# A nanobody against the glutathione transferase FosA

FosA is a bacterial glutathione transferase that inactivates the antibiotic fosfomycin. The site considered here is a patch of its surface where helices lie beside strands and loops.

Target sequence: MTRVRGLNHVTLAVADVDRAVAFYRDLLGFRLRALWPEGAYLEAGPLWLCLSHDPAAAGQTRADYTHIAFDVAAEAFDELASQVAQAAPIWRENRSEGKSLYVLDPDGHKIELHDGSLESRLAAYRRDPCKGVTVFD

Starting nanobody (VHH): QVQLVETGGGLVQPGGSLRLSCTASGFPLGLGIWTWYRQAPGKQRELVAVIKVLRGKTNYTDSVRGRFTISRDNTKNMVYLQMNSLKPEDTAVYYCNVGYPNSWGQGTQVTVSS

The predicted pose of the binder on its target:
């Protein structure tokens, strides 16, 4: 029986590795685990984030909704979100259950900070079944 | 909000020295990338020096290499440009820039003239 067991890592193409490390390590609190001229590995809990130098990333505007959401503990969210909102451009207003902040990283990647879970989201849909959301157990 | 303030410009004779300072507030930029640019009258803004704080690497445009030194104060959110052996062609408005968020100061005038 073939099964995906989870997210192994995410790789982001970046125009400058040092700039991206400053954002993810110093602003978002990732731990730097490896650094070389063309890349870096960082971690946040079980998450492995790879930064890979790609000159084509310079000046890119990403138009679609595709983004990565990072988990933030509920008790830490407001402080972190306040710090991040002062430094990073916001690309979306939160309209979903749970606390979220939507910002662009230095290379224009869309990211979200979120304090909720899939289960809390599904519970909210069960209580208010607008838009015809079907919930499965 | 990120704010940058340049100071230290002025009038100096050829062969003299100046030290420019750039102070940042609003974002912890001590681990980012800082760049000095300059713009002479009627010319495009050109890169002068860059420091990548994470690894301490510096780079300079050829015309200032060996004469200018970019550095940072490890205890403050400040970057310096030490300018030695100044020449009339160094006359320009000097700007500090951080690459993320892309922010610029108002500039400081350096005039090298006898």
């Amino acid at each position: 029986m073939t099964r995906v067991r989870g997210l192994n890592h995410v790789t982001l193409a970046v125009a400058d590795v040092d700039r991206a490390v400053a954002f993810y390590r110093d602003l978002l609190g990732f731990r730097l685990r490896a650094l070389w001229p063309e890349g870096a590995y960082l971690e946040a809990g079980p998450l492995w984030l790879c930064l890979s130098h790609d000159p084509a990333a310079a000046g890119q505007t990403r138009a679609d909704y595709t983004h990565i959401a990072f988990d933030v503990a509920a008790e830490a969210f407001d402080e972190l979100a306040s710090q991040v909102a002062q430094a990073a451009p916001i690309w979306r207003e939160n309209r979903s259950e749970g606390k979220s902040l939507y910002v662009l990283d230095p290379d224009g990647h869309k990211i979200e900070l979120h304090d909720g879970s899939l289960e809390s989201r599904l519970a909210a849909y069960r209580r208010d079944p607008c838009k015809g959301v079907t919930v499965f157990d | 909000q990120v704010q940058l303030v340049e100071t230290g410009g002025g009038l100096v004779q050829p062969g003299g020295s100046l030290r420019l300072s750039c102070t940042a507030s609003g974002f912890p930029l001590g681990l980012g990338i800082w760049t000095w640019y300059r713009q002479a009258p009627g010319k495009q803004r050109e890169l002068v020096a860059v420091i990548k704080v994470l690894r301490g690497k510096t780079n300079y445009t050829d015309s200032v290499r060996g004469r200018f030194t970019i550095s940072r104060d490890n205890t403050k959110n400040m970057v310096y440009l030490q300018m030695n052996s100044l020449k009339p062609e160094d006359t320009a408005v000097y700007y500090c820039n951080v690459g993320y968020p892309n922010s610029w100061g108002q500039g400081t005038q350096v005039t090298v003239s006898s």

Residues are numbered sequentially along each chain, not by an antibody scheme. All structures and effects on binding described here come from computation, not experiment. Each trial alters the reference, the best design so far, and is compared with it. Changes always refer to the nanobody.

## CDR2 and its neighboring loops

Trial 1 makes the CDR2 change K52H, and predicted binding is weaker. Histidine is shorter than lysine and usually uncharged, but neither the starting design nor the variant is placed reliably on FosA, so contacts cannot explain the difference.

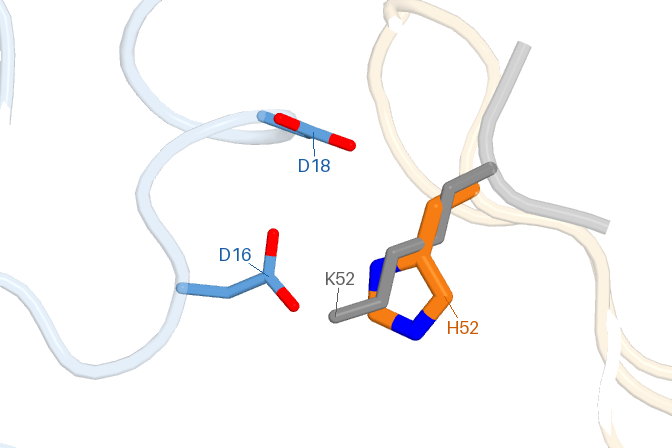
K52H near target D16 and D18, with the old side chain gray, the new one orange and target residues blue. Throughout, dashed lines are the polar contacts of just the one model drawn; the text goes by what most predictions agree on, which may be fewer bonds.

Trial 2 combines L31Y in CDR1 with Y100L in CDR3, and comes out behind in the prediction. An aromatic ring is added to one loop and removed from another, while the binding mode remains uncertain.

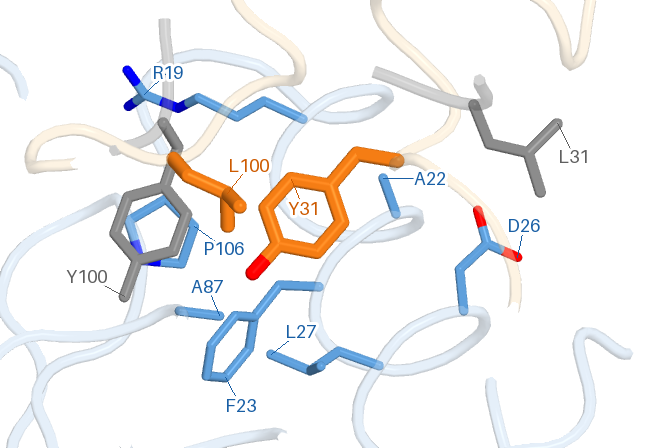
L31Y and Y100L with target residues including A22, F23, D26 and L27.

Trial 3 pairs L31Y with R55N in CDR2, giving a poorer predicted binder. Position 31 gains bulk and position 55 loses its charge, again without a dependable model of the complex.

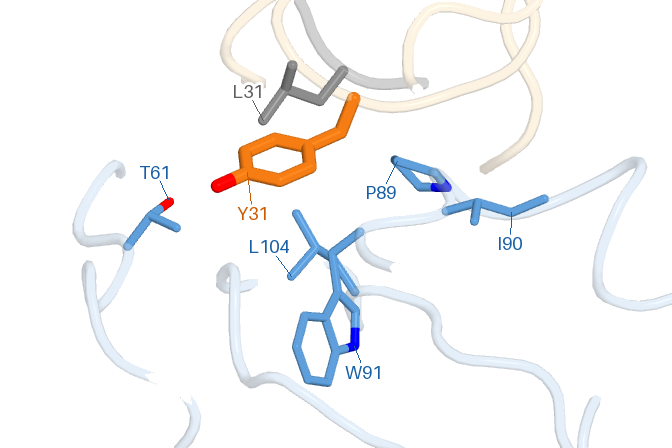
L31Y, with the designs superimposed, near target P89, I90 and W91.

Trial 4 introduces G26N and G32D in CDR1 and is inferior by the score. Replacing glycines restricts the shapes a loop can take, but there is no settled interface against which to judge that effect.

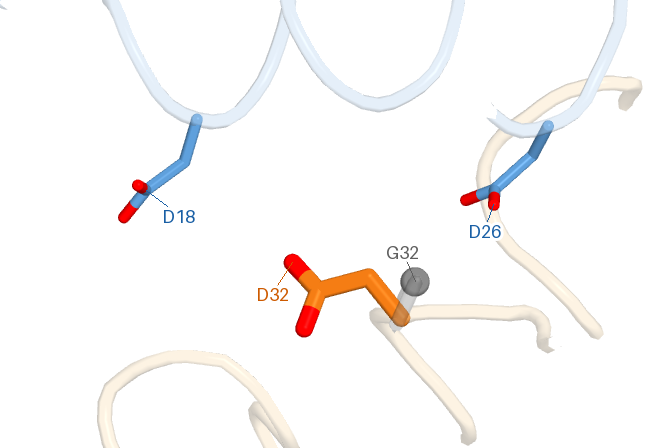
G32D, with the designs superimposed, near target D18 and D26.

In trial 5, R55S is predicted to destabilize the complex. A long, positive side chain becomes a short, neutral one, though the uncertain placement leaves the cause open. The starting design remains the reference.

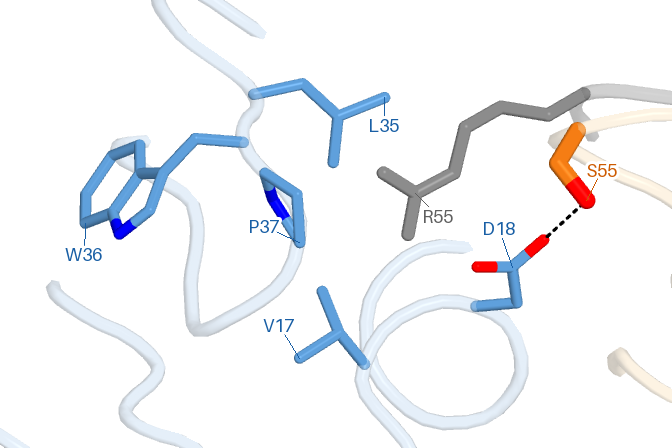
R55S near target V17, D18, L35, W36 and P37.

## CDR3 and the helical face

Trial 6 makes G30D in CDR1 and G99L in CDR3, and predicted binding is much stronger. The nanobody now takes a well-defined position on FosA, yet its D30 has no persistent partner and its L99 only grazes target R19. The contacts therefore do not explain the gain. Losing either glycine may favor a loop shape that presents the neighboring residues well. Both changes enter the reference.

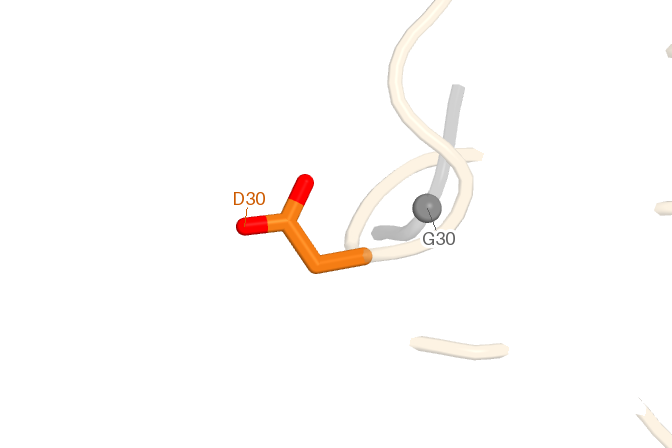
G30D, with the designs superimposed and no target residue close enough to be drawn.

Trial 7 combines L31F, L54F in CDR2 and Y100R, and is predicted to destabilize the complex greatly. In the reference, binder L31 rests against target D26, and binder L54 against target D18, V21 and L35. Binder Y100 lies on a nonpolar patch formed by target A22, F23, L27, A87 and P106. The variant has no reliable placement. Arginine would bring a charge to that patch, and the phenylalanines may crowd their sites, but these effects cannot be separated.

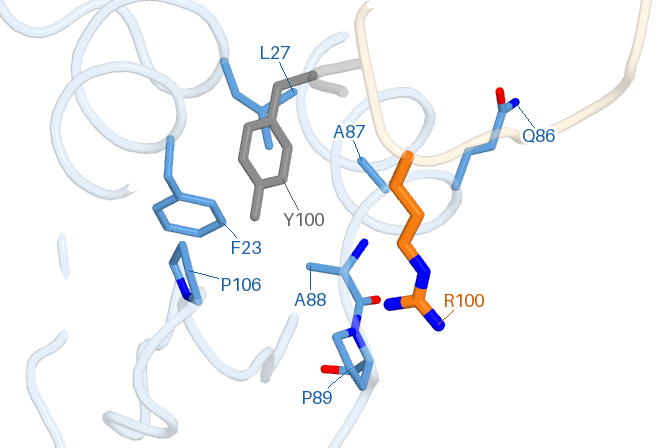
Y100R, with the designs superimposed, near target F23, L27, A87 and P106.

Trial 8, with L54I, Y100Q and P101A, falls far behind in the prediction. The binding mode again becomes uncertain. Glutamine lacks the broad ring that Y100 lays on the nonpolar patch. Binder P101 only brushes target L27, Q83, Q86 and A87, but may help hold CDR3 in shape, while isoleucine alters the branching at position 54. Any of these could contribute.

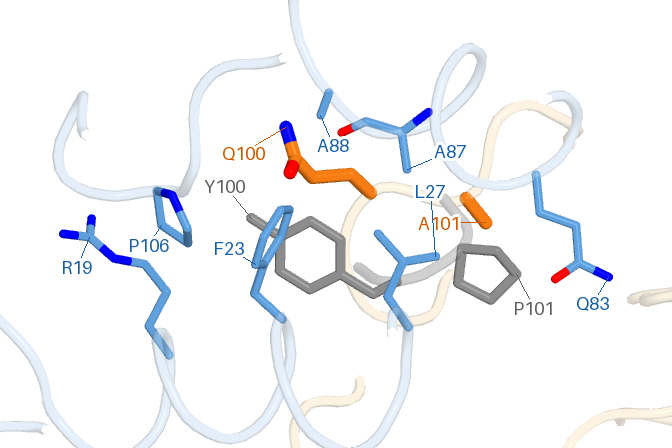
Y100Q and P101A, with the designs superimposed, near target F23, L27, Q83 and A87.

Trial 9 makes D30G, T58I in CDR2 and L99F, and is a much poorer predicted binder. Binder D30 and T58 have no lasting target contacts to lose, and L99 has only its slight contact with target R19, yet the defined binding mode disappears. Restored flexibility at position 30 is a possible cause, although the contacts offer no explanation.

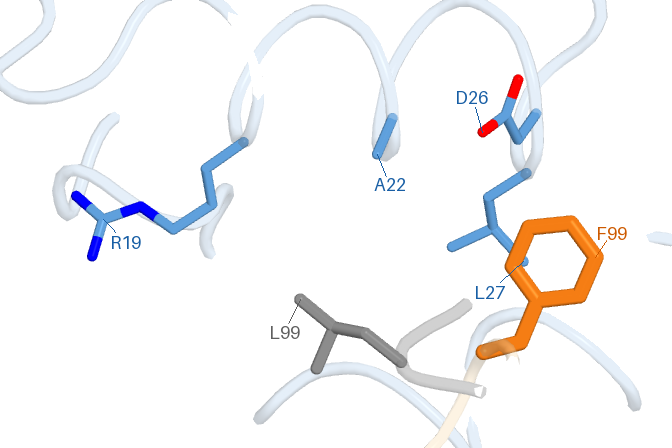
L99F, with the designs superimposed, near target R19, A22, D26 and L27.

Trial 10 introduces L31Q, G32L and Y100S, and is far inferior by the score. In the reference, binder L31 leans on target D26 while the backbone of binder G32 hydrogen-bonds to it. The variant cannot be placed with confidence. Leucine may be too bulky for such a close approach, and serine at position 100 would leave much of the nonpolar patch uncovered.

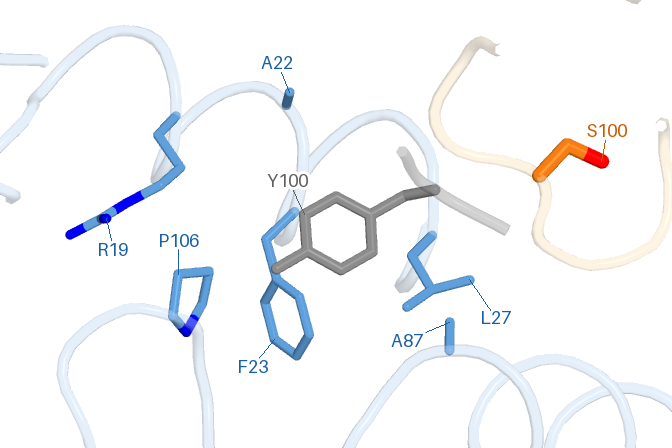
Y100S near target A22, F23, L27, A87 and P106.

With R55W and Y100E in trial 11, predicted binding is much weaker. Binder R55 forms a salt bridge with target D18, lies against L35 and hydrogen-bonds to the backbone of W36. Tryptophan cannot form that salt bridge, and glutamate at position 100 would be costly to bury among nonpolar groups. No dependable binding mode remains, and the trial 6 design stays the reference.

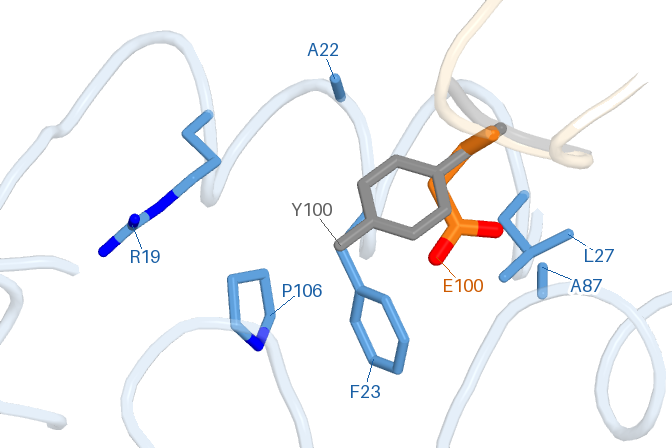
Y100E, with the designs superimposed, near target A22, F23, L27, A87 and P106.

## CDR1 and the region around target D26

Trial 12 makes G32S, which is predicted to stabilize the complex. Serine keeps the backbone hydrogen bond to target D26 and adds another through its hydroxyl, a small donor well suited to a nearby carboxylate. This probably accounts for some of the gain, although the interface also shifts. The backbone of binder D30 now bonds to target R25, and binder I33 and K52 meet target D18. Meanwhile, binder L54 loses target D18 and V21, and binder Y100 loses target P106. S32 is carried forward.

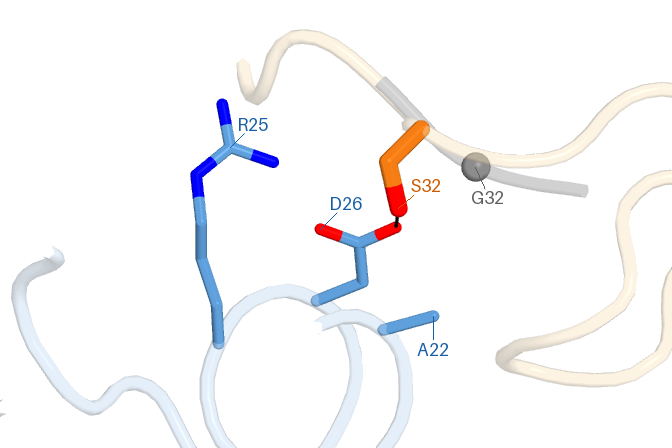
G32S near target A22, R25 and D26.

Trial 13 combines L29V and I33D in CDR1 with P101S, and comes out far behind in the prediction. Binder L29 only skims target R25 and D26, as binder P101 does target L27 and A87, whereas binder I33 sits against target D18 and A22. The variant's placement is uncertain. Aspartate at position 33 would remove nonpolar contact and put a negative charge beside target D18, a plausible cause that this trial does not isolate.

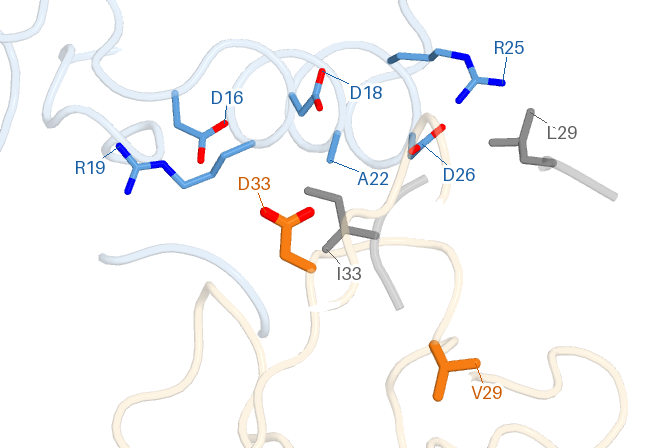
I33D and L29V near target D18, A22, R25 and D26.

Trial 14, with L31V and L99F, is a poorer predicted binder. Here the binding mode survives, so phenylalanine at position 99 can be accommodated, and it meets target R19 more fully than leucine does. The shorter valine, however, hardly reaches target D26. Binder K52 also switches its salt bridge from target D16 to D18, binder R55 loses target P37, and binder N102 loses target A87. The losses apparently outweigh the added contact, and the reference is unchanged.

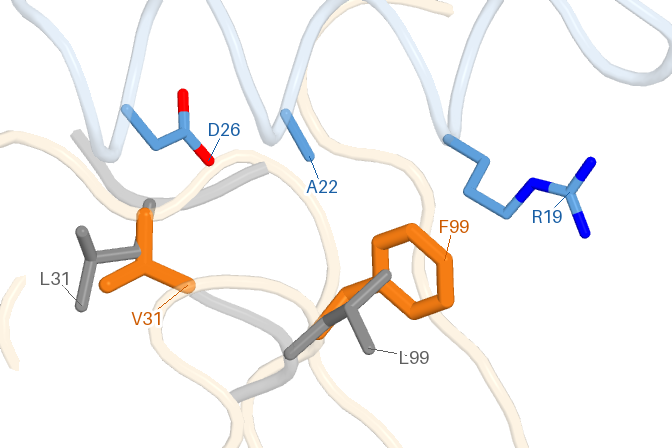
L99F and L31V near target R19, A22 and D26.

## CDR2 and the target strands

Trial 15 makes F27L and P28D in CDR1 together with R55H, and is superior by the score. Binder positions 27 and 28 have no persistent target contact before or after. Histidine exchanges arginine's salt bridge to target D18 for a hydrogen bond and keeps the bond to the backbone of target W36. It retains contact with target D18, L35 and P37 while also lying against V17 and W36. Binder L29 settles onto target R25, and binder L54 regains target V21. A compact ring that can hydrogen-bond seems to suit this partly polar site, but the CDR1 changes may contribute through loop shape. All three are kept.

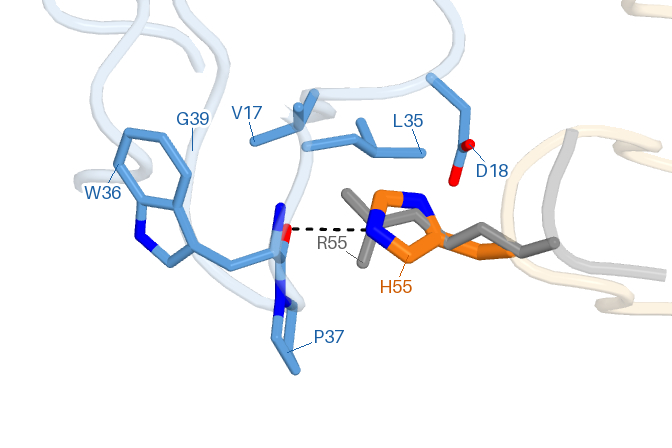
R55H near target V17, D18, L35, W36 and P37.

## The assembled interface

The trial 15 design is the best overall, carrying F27L, P28D, G30D, G32S, R55H and G99L. Its modelled interface is well defined, and its predicted binding is much stronger than that of the starting design.

Final sequence: QVQLVETGGGLVQPGGSLRLSCTASGLDLDLSIWTWYRQAPGKQRELVAVIKVLHGKTNYTDSVRGRFTISRDNTKNMVYLQMNSLKPEDTAVYYCNVLYPNSWGQGTQVTVSS

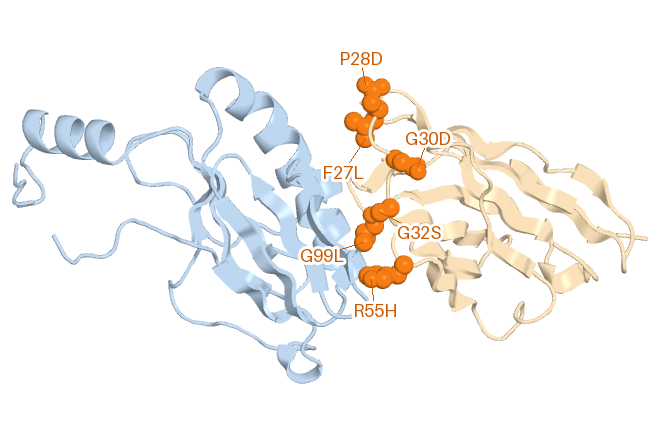
The final complex, with FosA pale blue, the nanobody pale orange and side chains that differ from the start as orange spheres.

In CDR1, the predictions favor leucine at position 31 against target D26, a small hydrogen-bond donor at 32 for the same aspartate, and a nonpolar side chain at 33 over target D18, R19 and A22. Binder L29 and the backbone of D30 engage target R25.

In CDR2, the favored design sets the positive charges of K52 and K57 against target D16 and D18, respectively. Its L54 covers target V21, R25 and L32, while its H55 combines ring contacts with hydrogen bonds to target D18 and W36. In CDR3, the predictions favor tyrosine at 100 on the nonpolar patch around target F23 and L27.

They argue against small, polar or charged replacements for binder Y100, an acid at binder position 33, and glycines at both 30 and 99. These cautions rest on combined changes, so the support for any single position is less direct than it is for serine at 32.